The starting design is an 87-residue helical minibinder that lays its second and third helices against the Veg protein of a Mollicutes bacterium. All structures and binding effects described here come from computer models, not experiments.

Target: MIESIKEKVINHLNKQVKVTSKENRNRNEIFYGNVTEIYSHVFIVSNGVETKSYSFSDILAKDIKVEFL

Starting binder: SREIIERFKRQFEAFKPKVAAAIESGDPEEVRRLLREEFAAHIDELVRFLRTADDGDKEEADEILFDYFRFRRTAQRELKQIEEEQR

The two are predicted to dock like this:
Amino acid sequence: MIESIKEKVINHLNKQVKVTSKENRNRNEIFYGNVTEIYSHVFIVSNGVETKSYSFSDILAKDIKVEFL
Amino acid sequence: SREIIERFKRQFEAFKPKVAAAIESGDPEEVRRLLREEFAAHIDELVRFLRTADDGDKEEADEILFDYFRFRRTAQRELKQIEEEQR
Repeated sequence: MIESIKEKVINHLNKQVKVTSKENRNRNEIFYGNVTEIYSHVFIVSNGVETKSYSFSDILAKDIKVEFL
Repeated sequence: SREIIERFKRQFEAFKPKVAAAIESGDPEEVRRLLREEFAAHIDELVRFLRTADDGDKEEADEILFDYFRFRRTAQRELKQIEEEQR
């Protein structure tokens, strides 16, 4: 359920996550950063230099994987 | 403001046919560029606006963000089909 995913991200506010995104069939991108902002449909991860926006529904669809560090 | 929200809506309405045209022409490099580069720039602008917007504008910007991510997911599926058909 999207609500339990949102709760996990909320509980990790200002803490580090590892986000793995599918680039294509054989390639993943990995981004390490802290969860800095949380909105209704998206959350923001920052490493202090770059920021990236991710959708909660992309976690559900397994297009991205979030590891809570 | 409503002017800024309307600009974001127009930007999204212009972005969608650019991606659709690249898909129709069978140009996976242009589809990939649009979804990686232009998409990210549009999201960055919306997020920057979210940080200072009032509650009503935040809600509208959030809905536009949702629509952007939903559209990207669909377009990425189309990109995969183009790449498989061109093998």

On the binder's second helix, Val47 and Leu50 meet the target's Ile44 and Tyr39, while Arg36 and Arg51 pair with its Glu23 and Glu37. The third helix covers the target's Ser40 to Val42 and the strand from Ser53 to Ser55, with salt bridges farther along to Asp58 and Arg25.

## Position 50

What happens on changing the binder's leucine 50 to valine? The edit is predicted to impair binding severely. Leu50 rests against the target's Tyr39, and with valine the model finds no reliable placement for the binder. The shorter side chain may fall short of the ring.

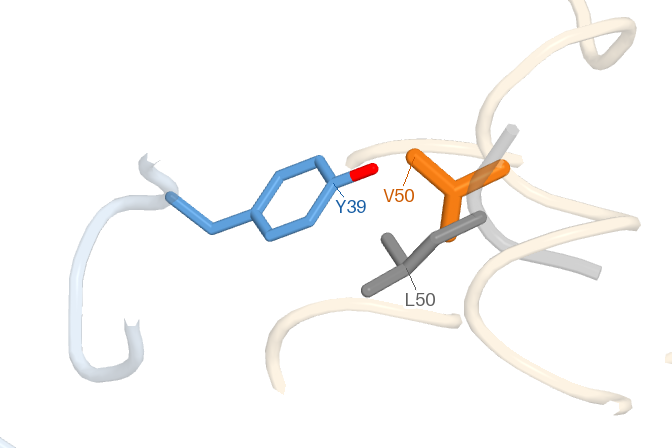
Leucine 50 to valine beside Tyr39, with the old side chain gray, the new one orange and target residues blue. The close-ups each come from a single predicted structure, whose polar contacts are dashed; the text counts only contacts that most of the models share.

## Position 20

What about alanine 20 to asparagine? Predicted binding hardly moves. Neither side chain makes a lasting contact with the target from this spot on the first helix.

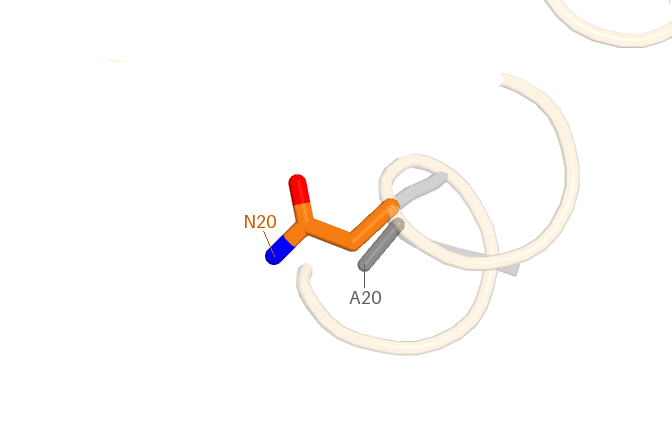
Alanine 20 to asparagine, with no target residue near enough to draw.

## Position 63

Does shortening glutamate 63 to aspartate matter? The model sees essentially no difference in binding. Both acids only graze the target's His41. The binder's neighboring Asp62 gains a hydrogen bond to the His41 backbone, but the starting design remains the best so far.

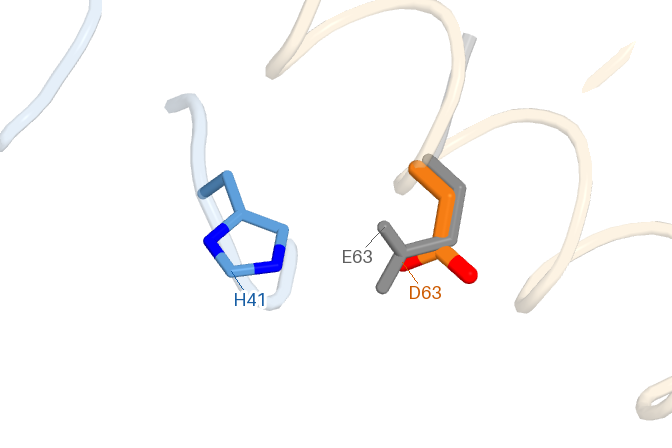
Glutamate 63 to aspartate near His41.

## Position 51

How does arginine 51 to glutamine fare? It is expected to impair binding. Arg51 lies along the target's Glu37 and forms a salt bridge with it. Glutamine cannot supply that charge, which may be why the complex becomes uncertain.

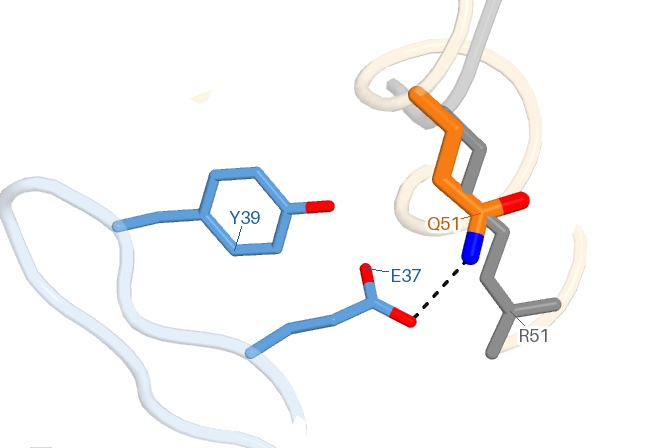
Arginine 51 to glutamine near Glu37 and Tyr39.

## Position 65

What comes of leucine 65 to phenylalanine? Modelled binding is sharply impaired. Leu65 sits against the target's Val42, whereas the variant has no dependable fit. A larger, rigid ring probably crowds this spot.

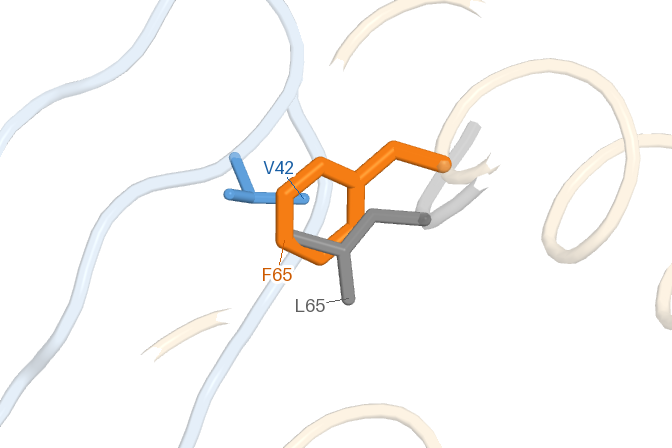
Leucine 65 to phenylalanine beside Val42.

## A ring at position 51

And arginine 51 to tyrosine? This is predicted to impair binding greatly. The model cannot settle on a bound arrangement. Tyrosine gives up the charge pairing with the target's Glu37, and its bulk may be awkward here too.

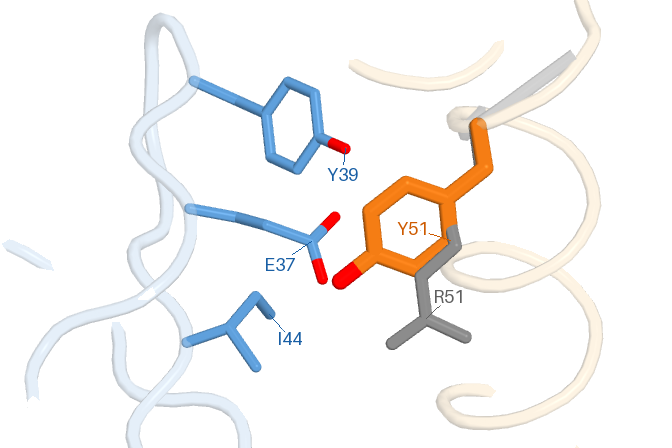
Arginine 51 to tyrosine, overlaid on the earlier design's pose, with Glu37, Tyr39 and Ile44.

## Position 69

What does phenylalanine 69 to alanine do? It badly impairs predicted binding. Phe69 spans the target's Val42, Ser53, Tyr54 and Ser55. A methyl group would leave much of that surface uncovered, and the binder's position becomes unclear.

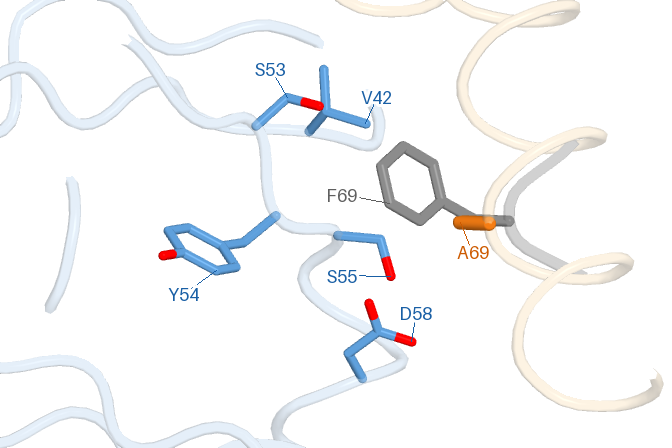
Phenylalanine 69 to alanine, facing Val42, Ser53, Tyr54 and Ser55.

## Positions 69 and 73

What if phenylalanine 69 to tyrosine comes with arginine 73 to tyrosine? Together they are predicted to impair binding. One adds a hydroxyl to the ring covering the target's strand. The other replaces an arginine that hydrogen-bonds to the target's Ser57 and pairs with Asp58. No trustworthy complex emerges, and either edit could be responsible.

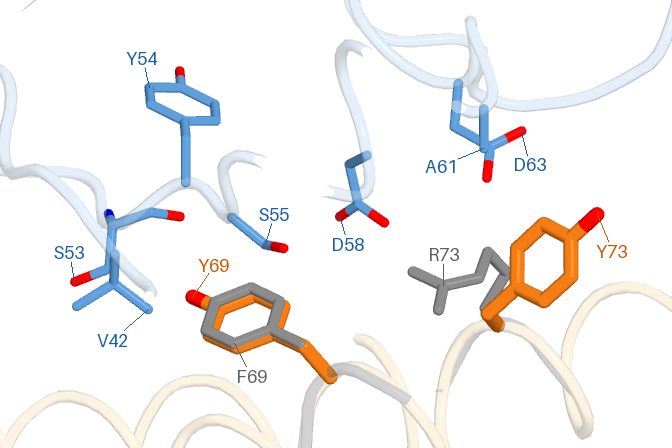
Phenylalanine 69 and arginine 73 to tyrosine, overlaid on the earlier pose, with Val42, Ser53 to Ser55 and Asp58.

## Position 72

How about arginine 72 to histidine? The model expects impaired binding. Arg72 forms a salt bridge with the target's Asp58, which the shorter, mostly neutral histidine is unlikely to reproduce. The variant's placement is too doubtful to confirm this.

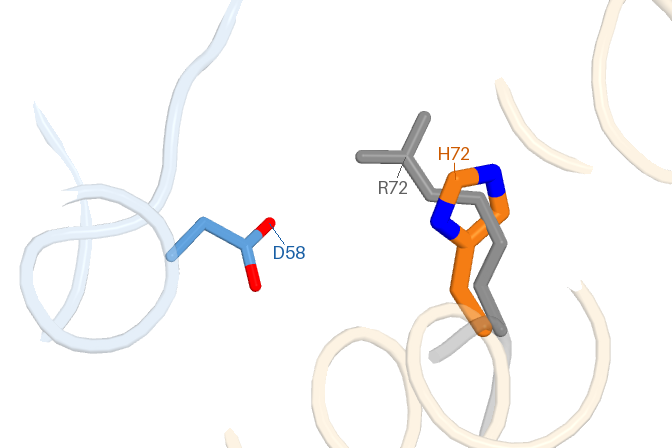
Arginine 72 to histidine near Asp58.

## A methyl at position 51

Where does arginine 51 to alanine lead? Binding is impaired in the prediction. Alanine offers the target's Glu37 neither charge nor a polar group, and the binder has no convincing placement. The starting design is still the best so far.

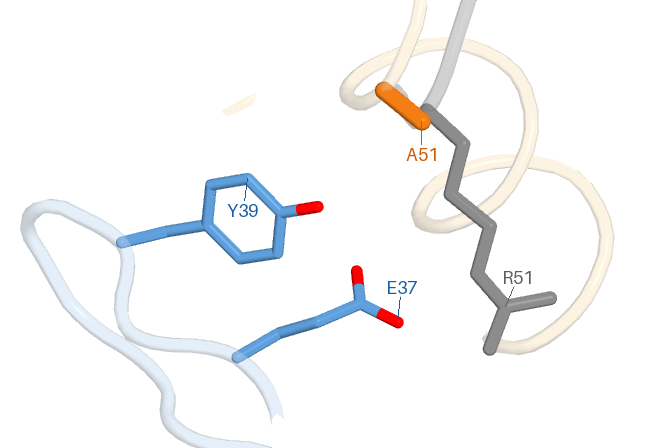
Arginine 51 to alanine near Glu37 and Tyr39.

## Positions 69 and 76

What follows from phenylalanine 69 to histidine together with glutamine 76 to arginine? The pair is predicted to improve binding greatly. His69 contacts less of the target than phenylalanine did, but stays against Ser55 and hydrogen-bonds to Ser53. Where Gln76 had no regular partner, Arg76 lies along the target's Lys22 and Glu23 and bonds to the Lys22 backbone.

Elsewhere, the binder's Asp62 engages the target's His41 and Arg73 reaches Ala61, while Arg72 loses its bridge to Asp58. A polar ring plausibly suits the serines, and a longer side chain extends the interface, but the credit cannot be divided. Both edits carry forward in the best design so far.

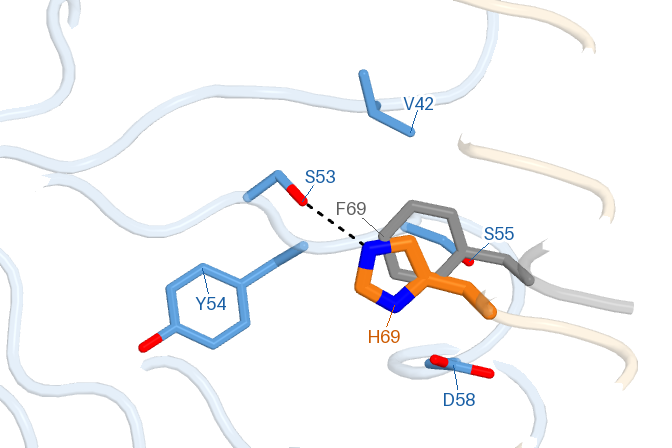
Phenylalanine 69 to histidine, with Val42, Ser53, Tyr54 and Ser55.

## Position 62

On this new background, what does aspartate 62 to lysine do? Predicted binding is heavily impaired. Asp62 nestles against the target's Ser40 and His41 and hydrogen-bonds to the backbone from Ser40 to Val42. Lysine cannot accept bonds from backbone NH groups, a likely reason the model finds no secure fit.

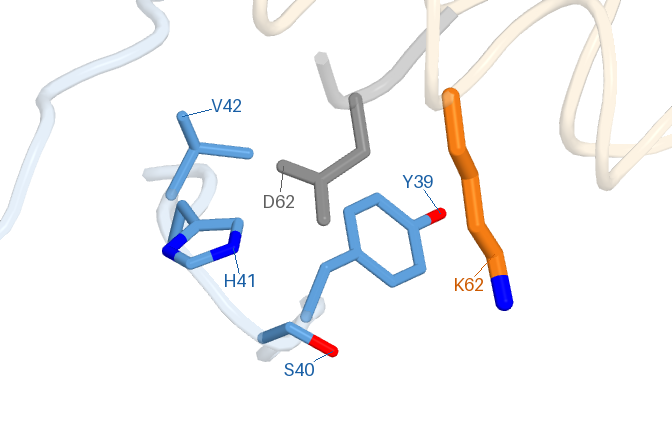
Aspartate 62 to lysine beside Tyr39, Ser40, His41 and Val42.

## Positions 76 and 77

What is the effect of arginine 76 to histidine plus arginine 77 to phenylalanine? The combination is expected to impair binding. His76 still touches the target's Glu23 but loses Lys22, and Phe77 gives up a salt bridge to the target's Asp63 without finding another partner. Either loss could matter.

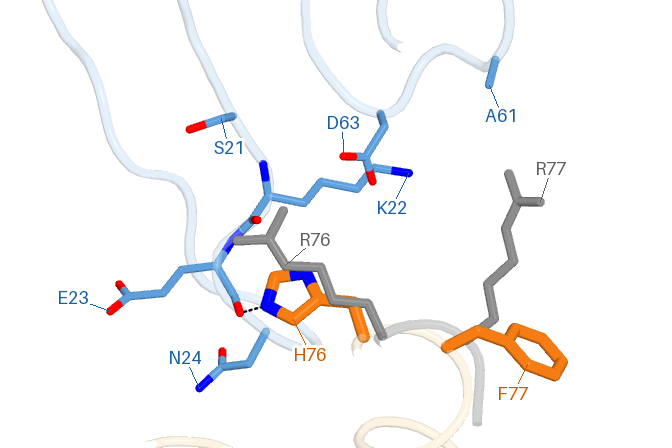
Arginine 76 to histidine and arginine 77 to phenylalanine, with Lys22, Glu23 and Asp63.

## Position 73

How does arginine 73 to isoleucine turn out? The model predicts strongly impaired binding. Isoleucine touches the target's Asp58 and Asp63, but the salt bridge to Asp58 and the contact with Ala61 vanish, as does the binder's Arg77 bridge to Asp63. This acidic patch seems to call for positive charge.

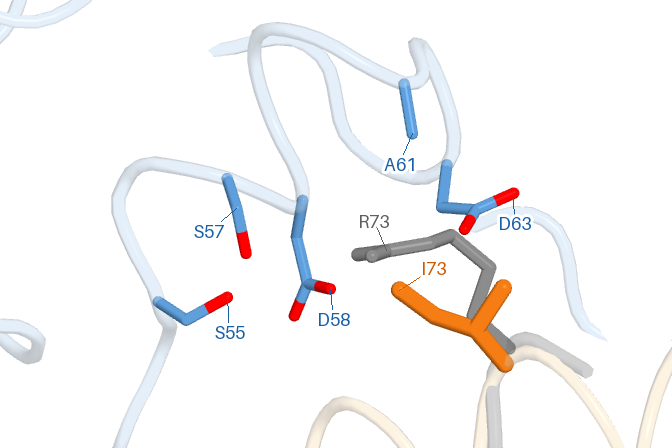
Arginine 73 to isoleucine among Ser57, Asp58, Ala61 and Asp63.

## An imidazole at position 51

What about arginine 51 to histidine? Modelled binding stays about level, and the edit is not kept. Histidine remains against the target's Glu37, trading the salt bridge for a hydrogen bond. That may suffice, although glutamine can also donate such bonds. The background has changed since glutamine was tried, so the position may simply matter less now.

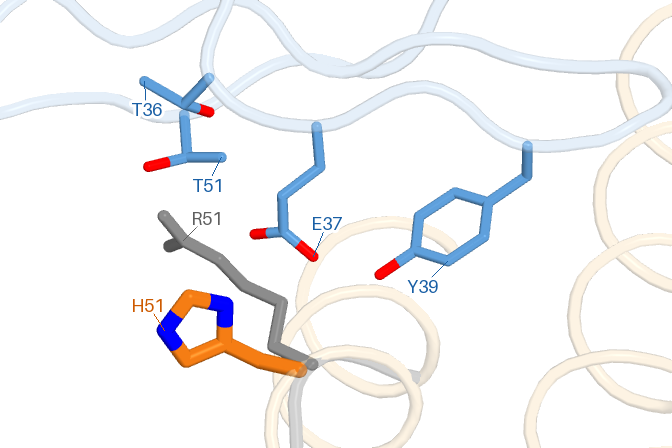
Arginine 51 to histidine near Thr36, Glu37, Tyr39 and Thr51.

## Position 80

What comes of reversing a charge with lysine 80 to aspartate? This is predicted to improve binding. Lys80 had no stable contact, while Asp80 settles against the target's Arg25 and hydrogen-bonds to its backbone. An acid probably suits this positive neighborhood better.

The binder's Arg76 also exchanges its bond to the Lys22 backbone for a salt bridge with the target's Asp63, though it now sits close to Lys22's positive charge. Asp80 joins the best design so far.

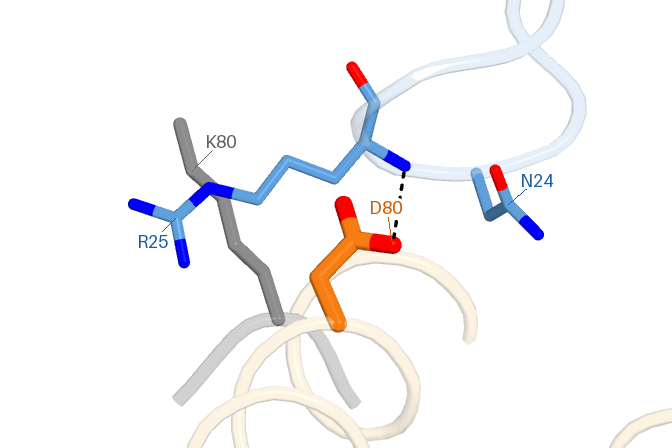
Lysine 80 to aspartate beside Asn24 and Arg25.

## A ring at position 62

What happens with aspartate 62 to tyrosine? It is computed to impair binding drastically. Asp62 tucks against the target's Tyr39 to His41 and bonds to the backbone there, while the variant cannot be placed reliably. Like lysine, tyrosine is larger and lacks the carboxylate this loop appears to need.

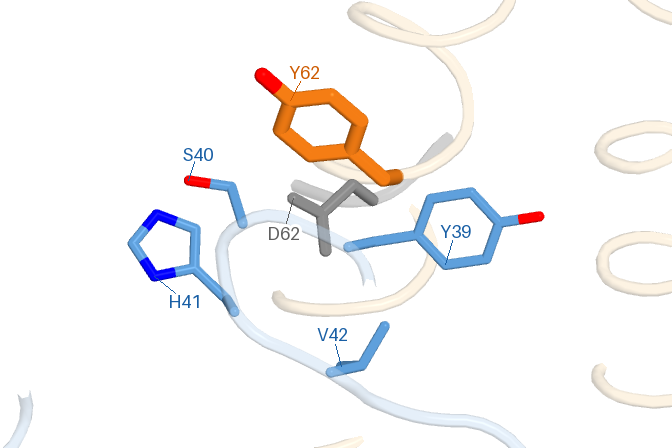
Aspartate 62 to tyrosine beside Tyr39, Ser40, His41 and Val42.

## Position 87

Does arginine 87 to glutamine make a difference? Predicted binding is much the same, and arginine stays. At the binder's tip, either residue merely brushes the target's Arg25 and Asn26. The binder's Glu84 gains some contact with Arg25, to no clear effect.

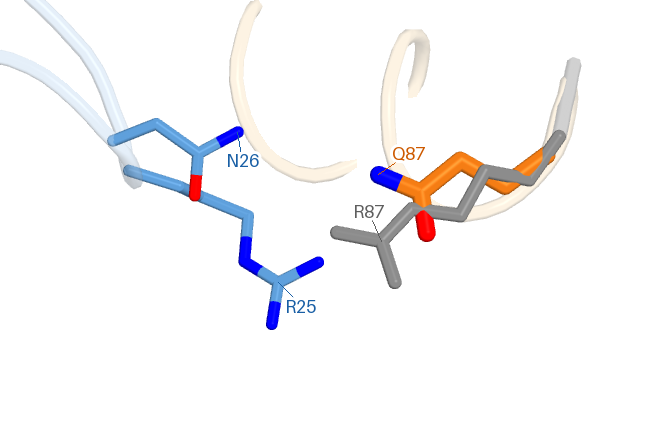
Arginine 87 to glutamine near Arg25 and Asn26.

## Position 47

How does valine 47 to leucine fare? The edit is predicted to improve binding and is kept. Valine reached only the target's Ile44, while leucine also meets Thr51 and Ser53. The wider packing apparently outweighs the loss of the binder's Arg51 contact and salt bridge with Glu37.

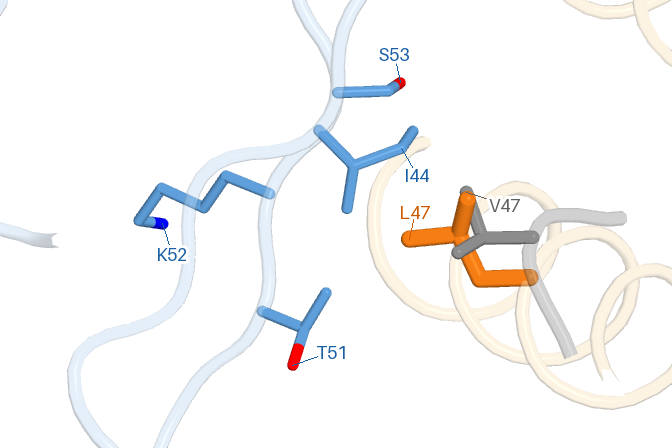
Valine 47 to leucine against Ile44, Thr51, Lys52 and Ser53.

## What this target wants

The best design overall combines valine 47 to leucine, phenylalanine 69 to histidine, glutamine 76 to arginine and lysine 80 to aspartate. Its interface is modelled with confidence, and its predicted binding is far better than the starting design's.

Final binder: SREIIERFKRQFEAFKPKVAAAIESGDPEEVRRLLREEFAAHIDELLRFLRTADDGDKEEADEILFDYHRFRRTARRELDQIEEEQR

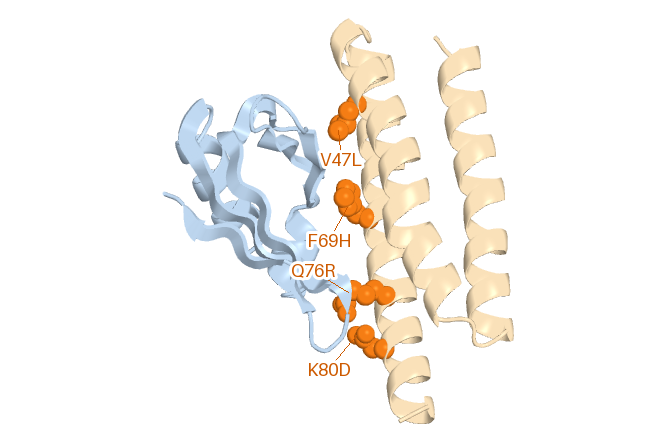
The final complex, with the target pale blue, the binder pale orange and the edited side chains as orange spheres.

The predictions favor leucines at binder positions 47, 50 and 65, against the target's Ile44, Tyr39 and Val42. They favor a compact acid at 62 for the backbone of Ser40 to Val42, and a ring at 69, with histidine doing best in company with Arg76. Arginines at 73, 76 and 77 suit the acidic patch of Asp58 and Asp63, and aspartate at 80 suits the Arg25 loop.

The models argue against shrinking 50 or 69, enlarging 62 or 65, and removing the positive charge at 73. Arginines 51 and 72 are sensitive to replacement in the starting design, though their salt bridges are absent from the final one. Positions 20, 63 and 87 tolerate the edits tried.